User: The target is a VCBS repeat-containing protein from an unclassified Sphingomonas, possibly just one domain of it.

Target: MIPFLAVALSLASLPSVSGDFDHDGKRDTAEVVKAAEGYKLLLRRGAALGKPLTLMSLADPANFYLGTAQSGEFATACGKGFGARGMRCNRPRVTLKGNELAFGFREASDGVAIWKGGRFDLVWLTD

Starting nanobody: QVQLQESGGGLVQAGGSLRLSCAASGNTDNIDRMGWYRQAPGKEREFVAAIGLFDYTFYADSVKGRFTISRDNAKNTVYLQMNSLKPEDTAVYYCASGGGRYWGQGTQVTVSS

In silico complex, binder last:
């Protein structure tokens, strides 16, 4: 029916996901957008649509994914011993409520964004 | 320390199927993301599939629709179901965990035409 449109979508789609990432009952949206240099992961909270948050910068989104986390307790990357030598691991484990924004690189890594006191803490759970 | 052991490789005719297993043991806090890579003779090792910490699955374009990765968390085991196999799938298949920190010894998959 629309093979040209389908081809365009498969070539150009940037990751996007919606959910209740700050657990306030309102739908939030996270998406990768083009920036002046590279790309950015933006999050628009349903409670504050006019104040999008930039969570991170990305050089290349080709292998970047967005999703949602399961609930449970998880060792963090630094808690598993991954990290800069000599750096303290201030957060060796996290407890997730479920449905936090998950992100990472398809071939390599997983992280999570945790809402704390007006901002998201980004925590890598794998290397 | 994490130890990874692959199994299920073998010889199969084109169009056939194989199921690879990778059992992980040791410090299981480091066993959360698991994946499969392969290396054909004379080529660099390439990504095949991964299952992330939150059970999202990822595939190389060359295997999408034919291969399926899955995990049994109770057994610390990941599986690669390989269907519609092609001679180009011939390689040693390696299981990996910890973002590539831990690797198995590999299992040979040979697809004859």
């Amino acid at each position: 029916m629309i093979p040209f449109l389908a081809v365009a979508l498969s070539l150009a789609s940037l990751p996007s996901v919606s959910g209740d990432f700050d657990h306030d009952g309102k739908r939030d949206t996270a998406e990768v957008v083009k920036a002046a240099e590279g790309y950015k992961l933006l999050l628009r909270r349903g409670a504050a649509l006019g104040k999008p948050l930039t969570l991170m910068s990305l050089a290349d989104p080709a292998n970047f994914y967005l999703g949602t986390a399961q609930s449970g307790e998880f060792a963090t990357a630094c808690g598993k011993g991954f990290g800069a030598r000599g750096m303290r691991c201030n957060r060796p484990r996290v407890t997730l409520k479920g449905n936090e924004l998950a992100f990472g690189f398809r071939e390599a890594s997983d992280g999570v964004a945790i809402w704390k006191g007006g901002r998201f803490d980004l925590v890598w759970l794998t290397d | 320390q994490v130890q990874l052991q692959e199994s299920g490789g073998g010889l199969v005719q084109a169009g056939g199927s194989l199921r690879l297993s990778c059992a992980a043991s040791g410090n299981t806090d480091n066993i959360d993301r698991m994946g499969w890579y392969r290396q054909a003779p004379g080529k660099e090792r390439e990504f095949v599939a991964a299952i992330g910490l939150f059970d999202y699955t990822f595939y190389a374009d060359s295997v999408k629709g034919r291969f399926t990765i899955s995990r049994d968390n109770a057994k610390n085991t990941v599986y690669l179901q390989m269907n519609s196999l092609k001679p180009e799938d011939t390689a040693v298949y390696y299981c990996a965990s910890g973002g590539g920190r831990y690797w198995g010894q590999g299992t040979q998959v040979t697809v004859s035409s």

How does the nanobody sit?

Advisor: Every structure and outcome here is a prediction from a modelled interface, not a measurement. Numbering runs sequentially along each chain, without an antibody scheme.

The binder's CDR2 covers a largely hydrophobic patch, with F54 against the target's A69, F74, L96, A102 and L125. Salt bridges join binder D29, D32, R33 and R101 to target R93, K80, D110 and D127, respectively. This design is our first reference.

User: In the binder's CDR3, G98 grazes target F82 and D127, while R101 rests on F82 and pairs with D127. Is G98E with R101E a gain or a loss?

Advisor: Seemingly a large loss, with no reliable pose predicted. Both glutamates would lie near the acidic D127, so repulsion is plausible.

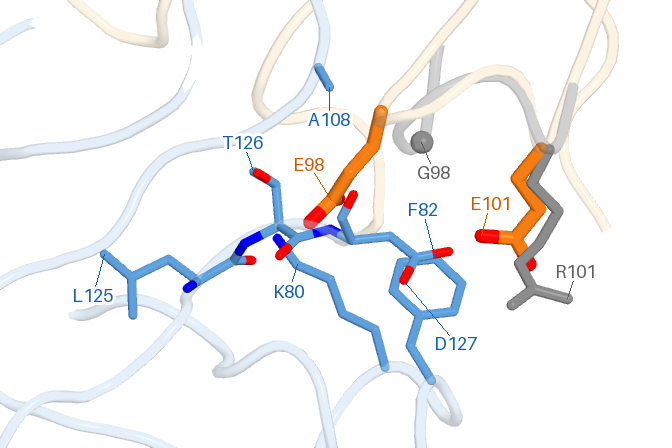
G98E and R101E, overlaid on the starting pose near target F82 and D127, with old side chains gray, new ones orange and target residues blue. The close-ups each come from a single predicted structure, whose polar contacts are dashed; the description keeps to bonds found in a majority of the models.

User: Binder G52 brushes target D110, Y56 lies on Y65 and G67 and hydrogen-bonds to T68's backbone, and G99 skims A108 and D127. What happens with G52A, Y56F and G99R?

Advisor: Predicted binding increases, making this the reference. R99 lies against A108 and D127 and bonds to D127's backbone. F56 gives up the hydrogen bond but reaches A102, and A52 makes only light contact. Arginine may suit this acidic spot, though its share cannot be separated.

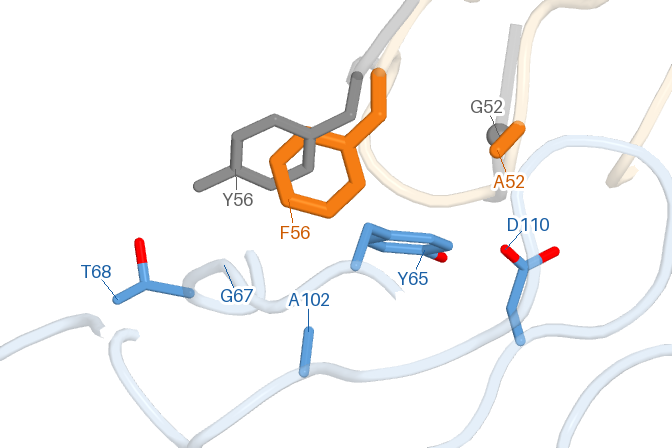
Y56F and G52A beside target Y65, G67, A102 and D110.

User: Binder L53 touches target F74, D110, L125 and T126, and F58 touches Y65 and R106. Do L53M and F58M give the target a stronger partner?

Advisor: No, a weaker one is predicted. Both methionines keep those neighbours, but binder D29 loses its contacts, including the R93 bridge. The local contacts don't explain why.

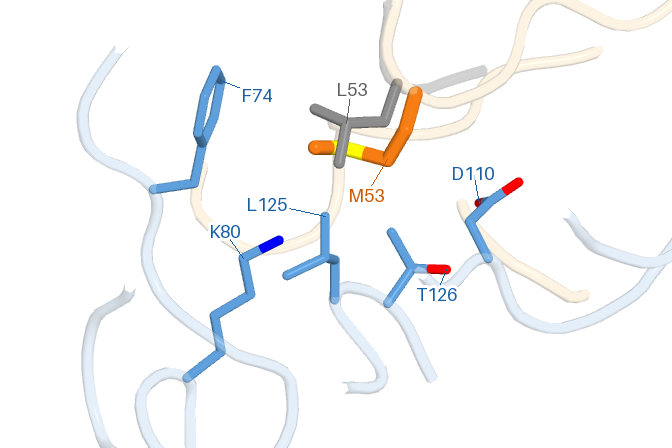
L53M among target F74, D110, L125 and T126.

User: Binder F54 fills the hydrophobic patch, and R101 still meets target F82 and D127. Verdict on F54Y with R101L?

Advisor: Predicted to be strongly detrimental, without a dependable pose. Tyrosine may bring a hydroxyl into greasy surroundings, and leucine cannot hydrogen-bond to D127 through its side chain. Either could matter.

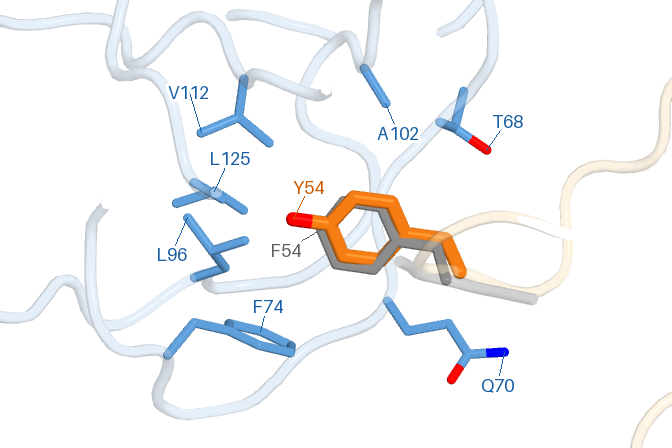
F54Y near target F74, L96, A102, V112 and L125.

User: Binder F58 leans on target Y65 and R106, and R99 on A108 and D127. Do F58V and R99Y make the binder less effective?

Advisor: Yes, far less effective in the prediction, which finds no convincing pose. Losing an aromatic face at 58 and a positive charge near D127 may both hurt.

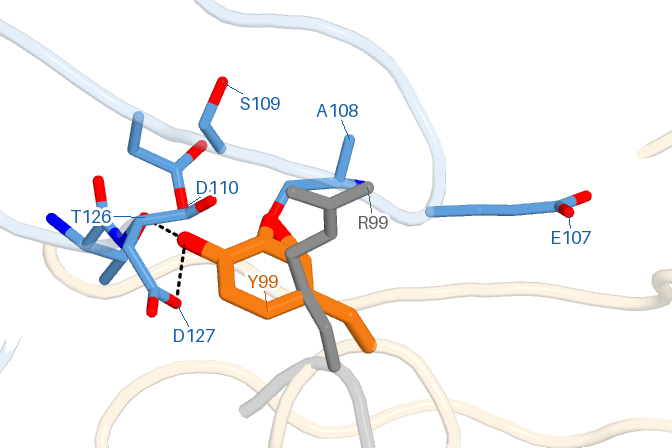
R99Y near target A108 and D127.

User: In CDR1, D29 pairs with target R93, N30 grazes K80 and F82, and R33 bridges to D110 while bonding to the backbone of F105, R106 and A108. Are D29Q, N30Q and R33Y a gain or a loss?

Advisor: Seemingly a large loss in predicted binding. Q29 only brushes K80, Q30 meets F82, and Y33 lies on R106 and E107. The salt bridges and backbone bonds disappear, which probably explains much of it.

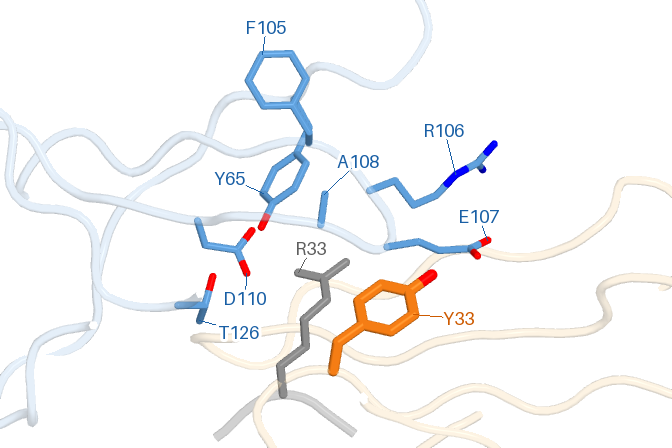
R33Y beside target F105, R106, E107 and D110.

User: Binder A52 lightly touches target Y65 and D110, and L53 contacts F74, D110, L125 and T126. What happens with A52G and L53V?

Advisor: Modelled binding increases, and this becomes the reference, with glycine restored at 52. V53 keeps F74, D110 and L125 and bonds to D110 through its own backbone, while binder R33 regains target S109. The smaller residues may let the loop settle better.

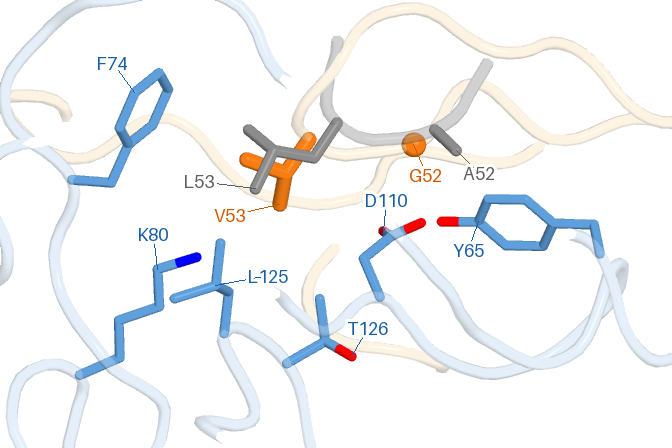
L53V and A52G near target Y65, F74, D110 and L125.

User: Binder D32 pairs with target K80, and F58 rests on Y65 and R106. Do D32G and F58N make a stronger partner?

Advisor: No, a much weaker one is expected. G32 cannot form the bridge, and N58 keeps R106 but loses Y65. Both losses probably count.

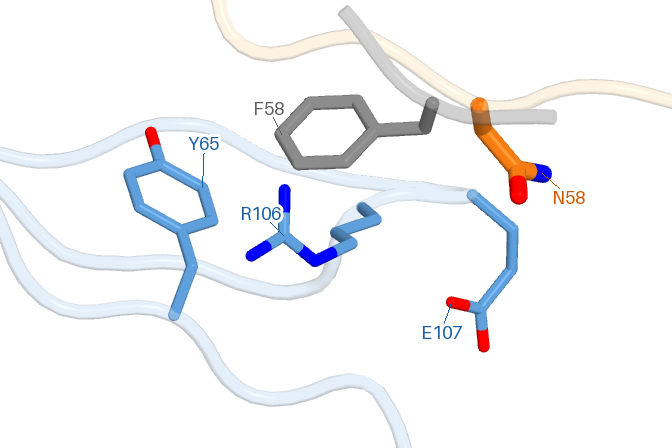
F58N beside target Y65 and R106.

User: Binder F54 occupies its patch, and F56 covers target Y65, G67 and T68. Verdict on F54I with F56Y?

Advisor: Strongly detrimental as modelled, with no trustworthy pose. The starting design accommodates Y56, so suspicion falls on isoleucine, which may fill the patch poorly.

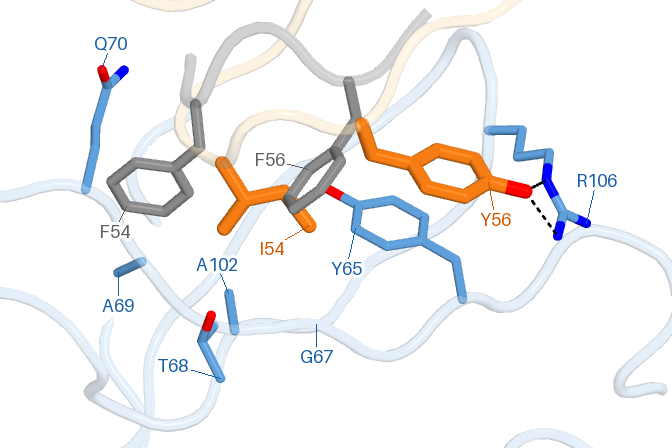
F54I and F56Y near target Y65, G67, A69 and A102.

User: Binder A50 grazes target R106, D55 grazes Q70, and V53 sits against F74, D110 and L125. Do A50V, V53T and D55E make it less effective?

Advisor: Yes, it is predicted to be less effective. V50 and E55 remain marginal contacts. T53 adds a hydrogen bond to D110 but loses L125, suggesting that polarity is a poor trade for hydrophobic contact here.

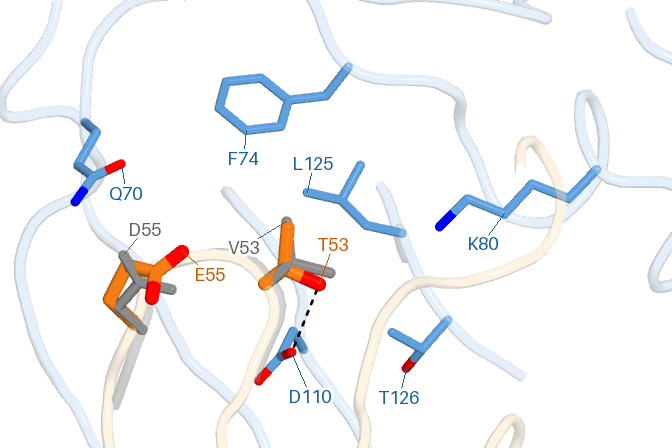
V53T and D55E near target Q70, F74, D110 and L125.

User: Binder A50 is just within reach of target R106, and F58 spans Y65 and R106. Is A50I with F58I a gain or a loss?

Advisor: Seemingly a large loss, by prediction. I50 finds no lasting contact, I58 loses Y65, and binder F47, V53 and F56 each shed a contact. Branched side chains may stand in badly for the flat ring or disturb their neighbours.

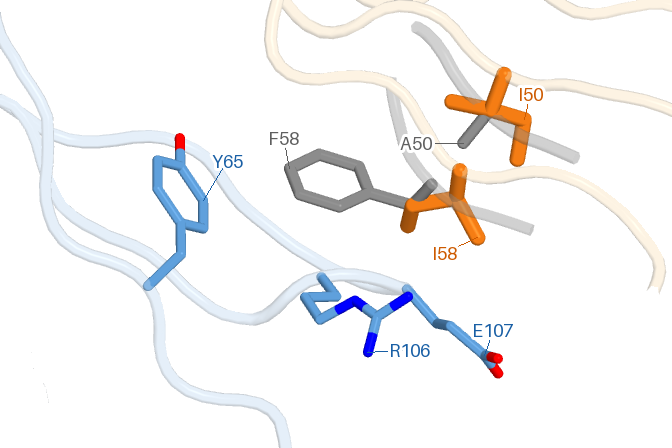
F58I and A50I beside target Y65, R106 and E107.

User: Binder I31 has no stable target contact, while F54 reaches across the hydrophobic patch. What happens with I31K and F54Y?

Advisor: Computed binding decreases sharply. K31's backbone bonds to target K80. Y54 bonds to G111's backbone but loses F74, L96 and V112, so satisfying the hydroxyl may pull the ring out of place.

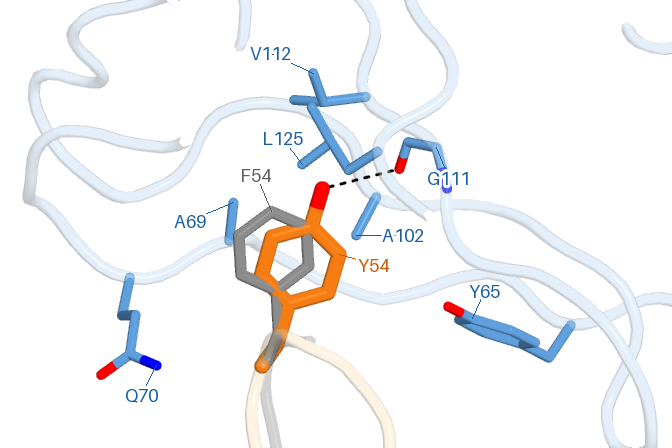
F54Y near target A69, A102, G111 and L125.

User: Binder N30 brushes target K80, R33 holds D110 and the nearby backbone, and F54 sits in its patch. Do N30L, R33N and F54V make a stronger partner?

Advisor: No, a far weaker one is predicted, with no credible pose. Shortening both R33 and F54 probably removes central anchors, obscuring any effect of L30.

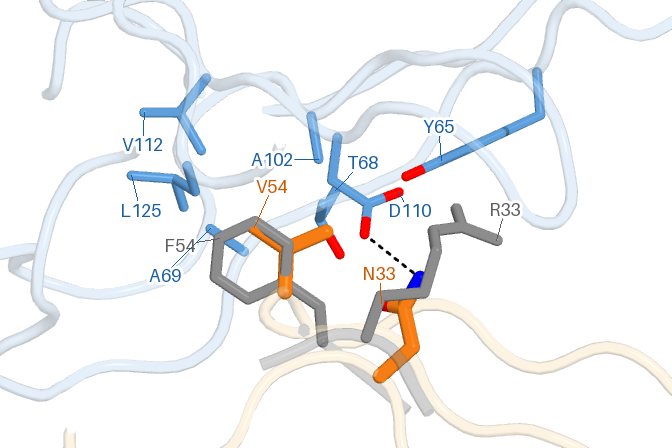
F54V and R33N near target A69, A102, D110 and L125.

User: Binder V53 and F54 share target F74 and L125. Verdict on V53I with F54Y?

Advisor: Strongly detrimental in the prediction, and the pose is uncertain. Every variant with Y54 fares badly, which implicates the hydroxyl, though it never appears alone.

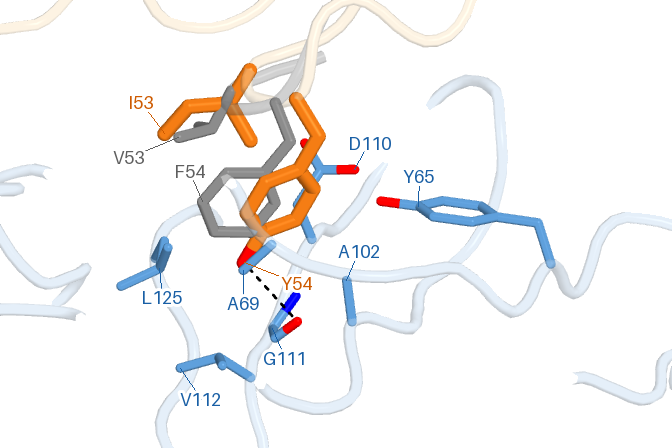
F54Y and V53I near target A102, D110, V112 and L125.

User: Binder D32 bridges to target K80, and V53 contacts F74, D110 and L125. Do D32N and V53I make it less effective?

Advisor: Yes, much less effective as modelled. I53 keeps valine's contacts and adds T126, while N32 touches K80 without a salt bridge. The missing charge is the likelier cause, although isoleucine may contribute.

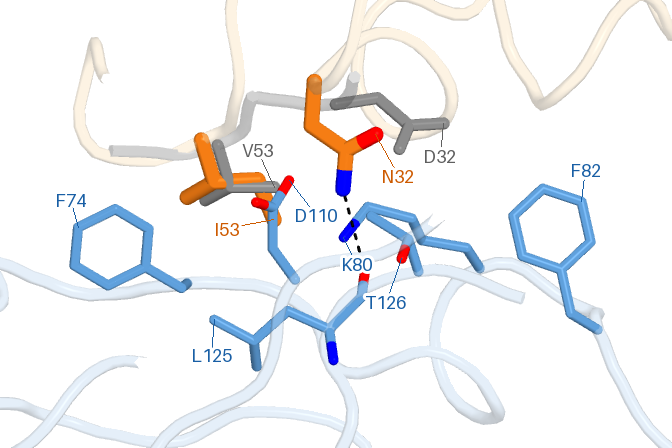
V53I and D32N near target F74, K80, D110 and L125.

User: Binder N30 skims target K80, and R101 lies on F82, without its D127 bridge in this reference. Is N30L with R101N a gain or a loss?

Advisor: Seemingly a gain in predicted binding, so both changes enter the reference. L30 nestles against K80 and F82, while N101 keeps F82 and hydrogen-bonds to D127. Added hydrophobic contact and a neutral donor may both help.

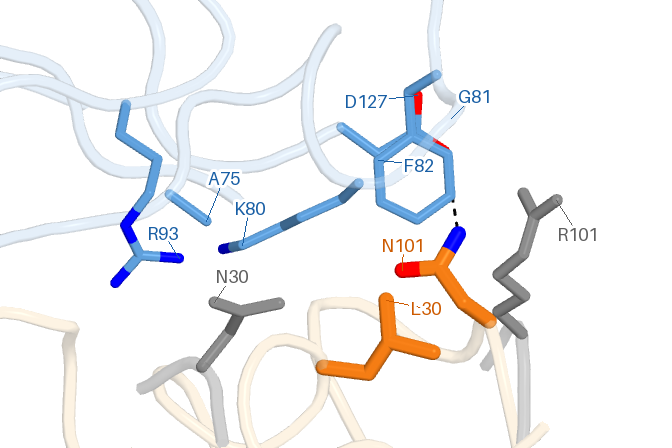
R101N and N30L beside target K80, F82 and D127.

User: Binder V53 rests on target F74, D110 and L125, and R99 touches A108 and bonds to D127's backbone. What happens with V53H and R99H?

Advisor: Predicted binding decreases greatly. H53 bonds to target K80 and D110, but binder D32 loses its K80 bridge, and H99 lacks the backbone bond. Histidine at 53 may compete for K80.

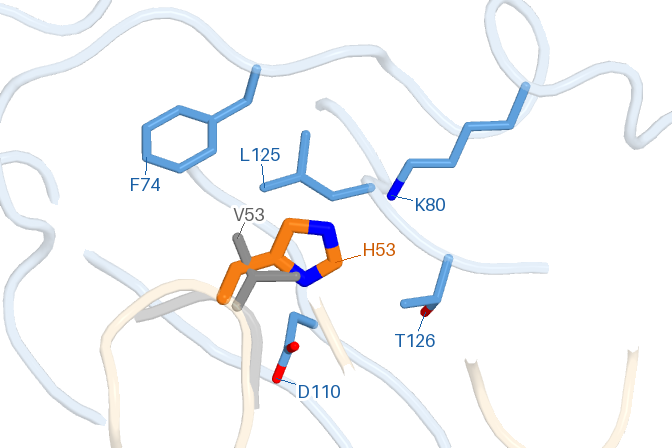
V53H among target F74, K80, D110 and L125.

User: Which design comes out best?

Advisor: The one carrying N30L, L53V, Y56F, G99R and R101N. It is predicted to bind far better than the start, with a confidently modelled interface.

Final nanobody: QVQLQESGGGLVQAGGSLRLSCAASGNTDLIDRMGWYRQAPGKEREFVAAIGVFDFTFYADSVKGRFTISRDNAKNTVYLQMNSLKPEDTAVYYCASGRGNYWGQGTQVTVSS

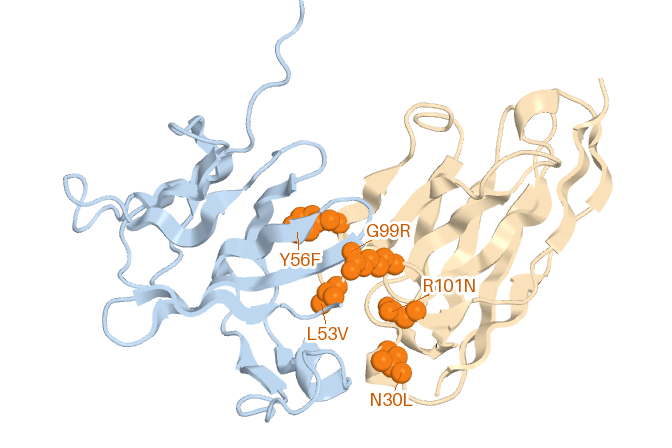
The final complex, with the target pale blue, the binder pale orange and side chains differing from the start as orange spheres.

User: What does this target want from a binder?

Advisor: The predictions favor phenylalanine at binder 54 for the patch around target F74, L96 and L125, with a compact hydrophobic valine at 53 and aromatic rings at 56 and 58 against target Y65. They favor keeping binder D29, D32 and R33 opposite target R93, K80 and D110. Around target F82 and D127, they favor leucine at binder 30, arginine at 99 and a hydrogen-bond donor such as asparagine at 101.

They disfavor acids near target D127, neutralizing the binder's salt-bridging CDR1 residues, polar side chains at 53, tyrosine or aliphatic residues at 54, and losing the ring at 58. Because the changes always come in groups, each single-position preference remains an inference.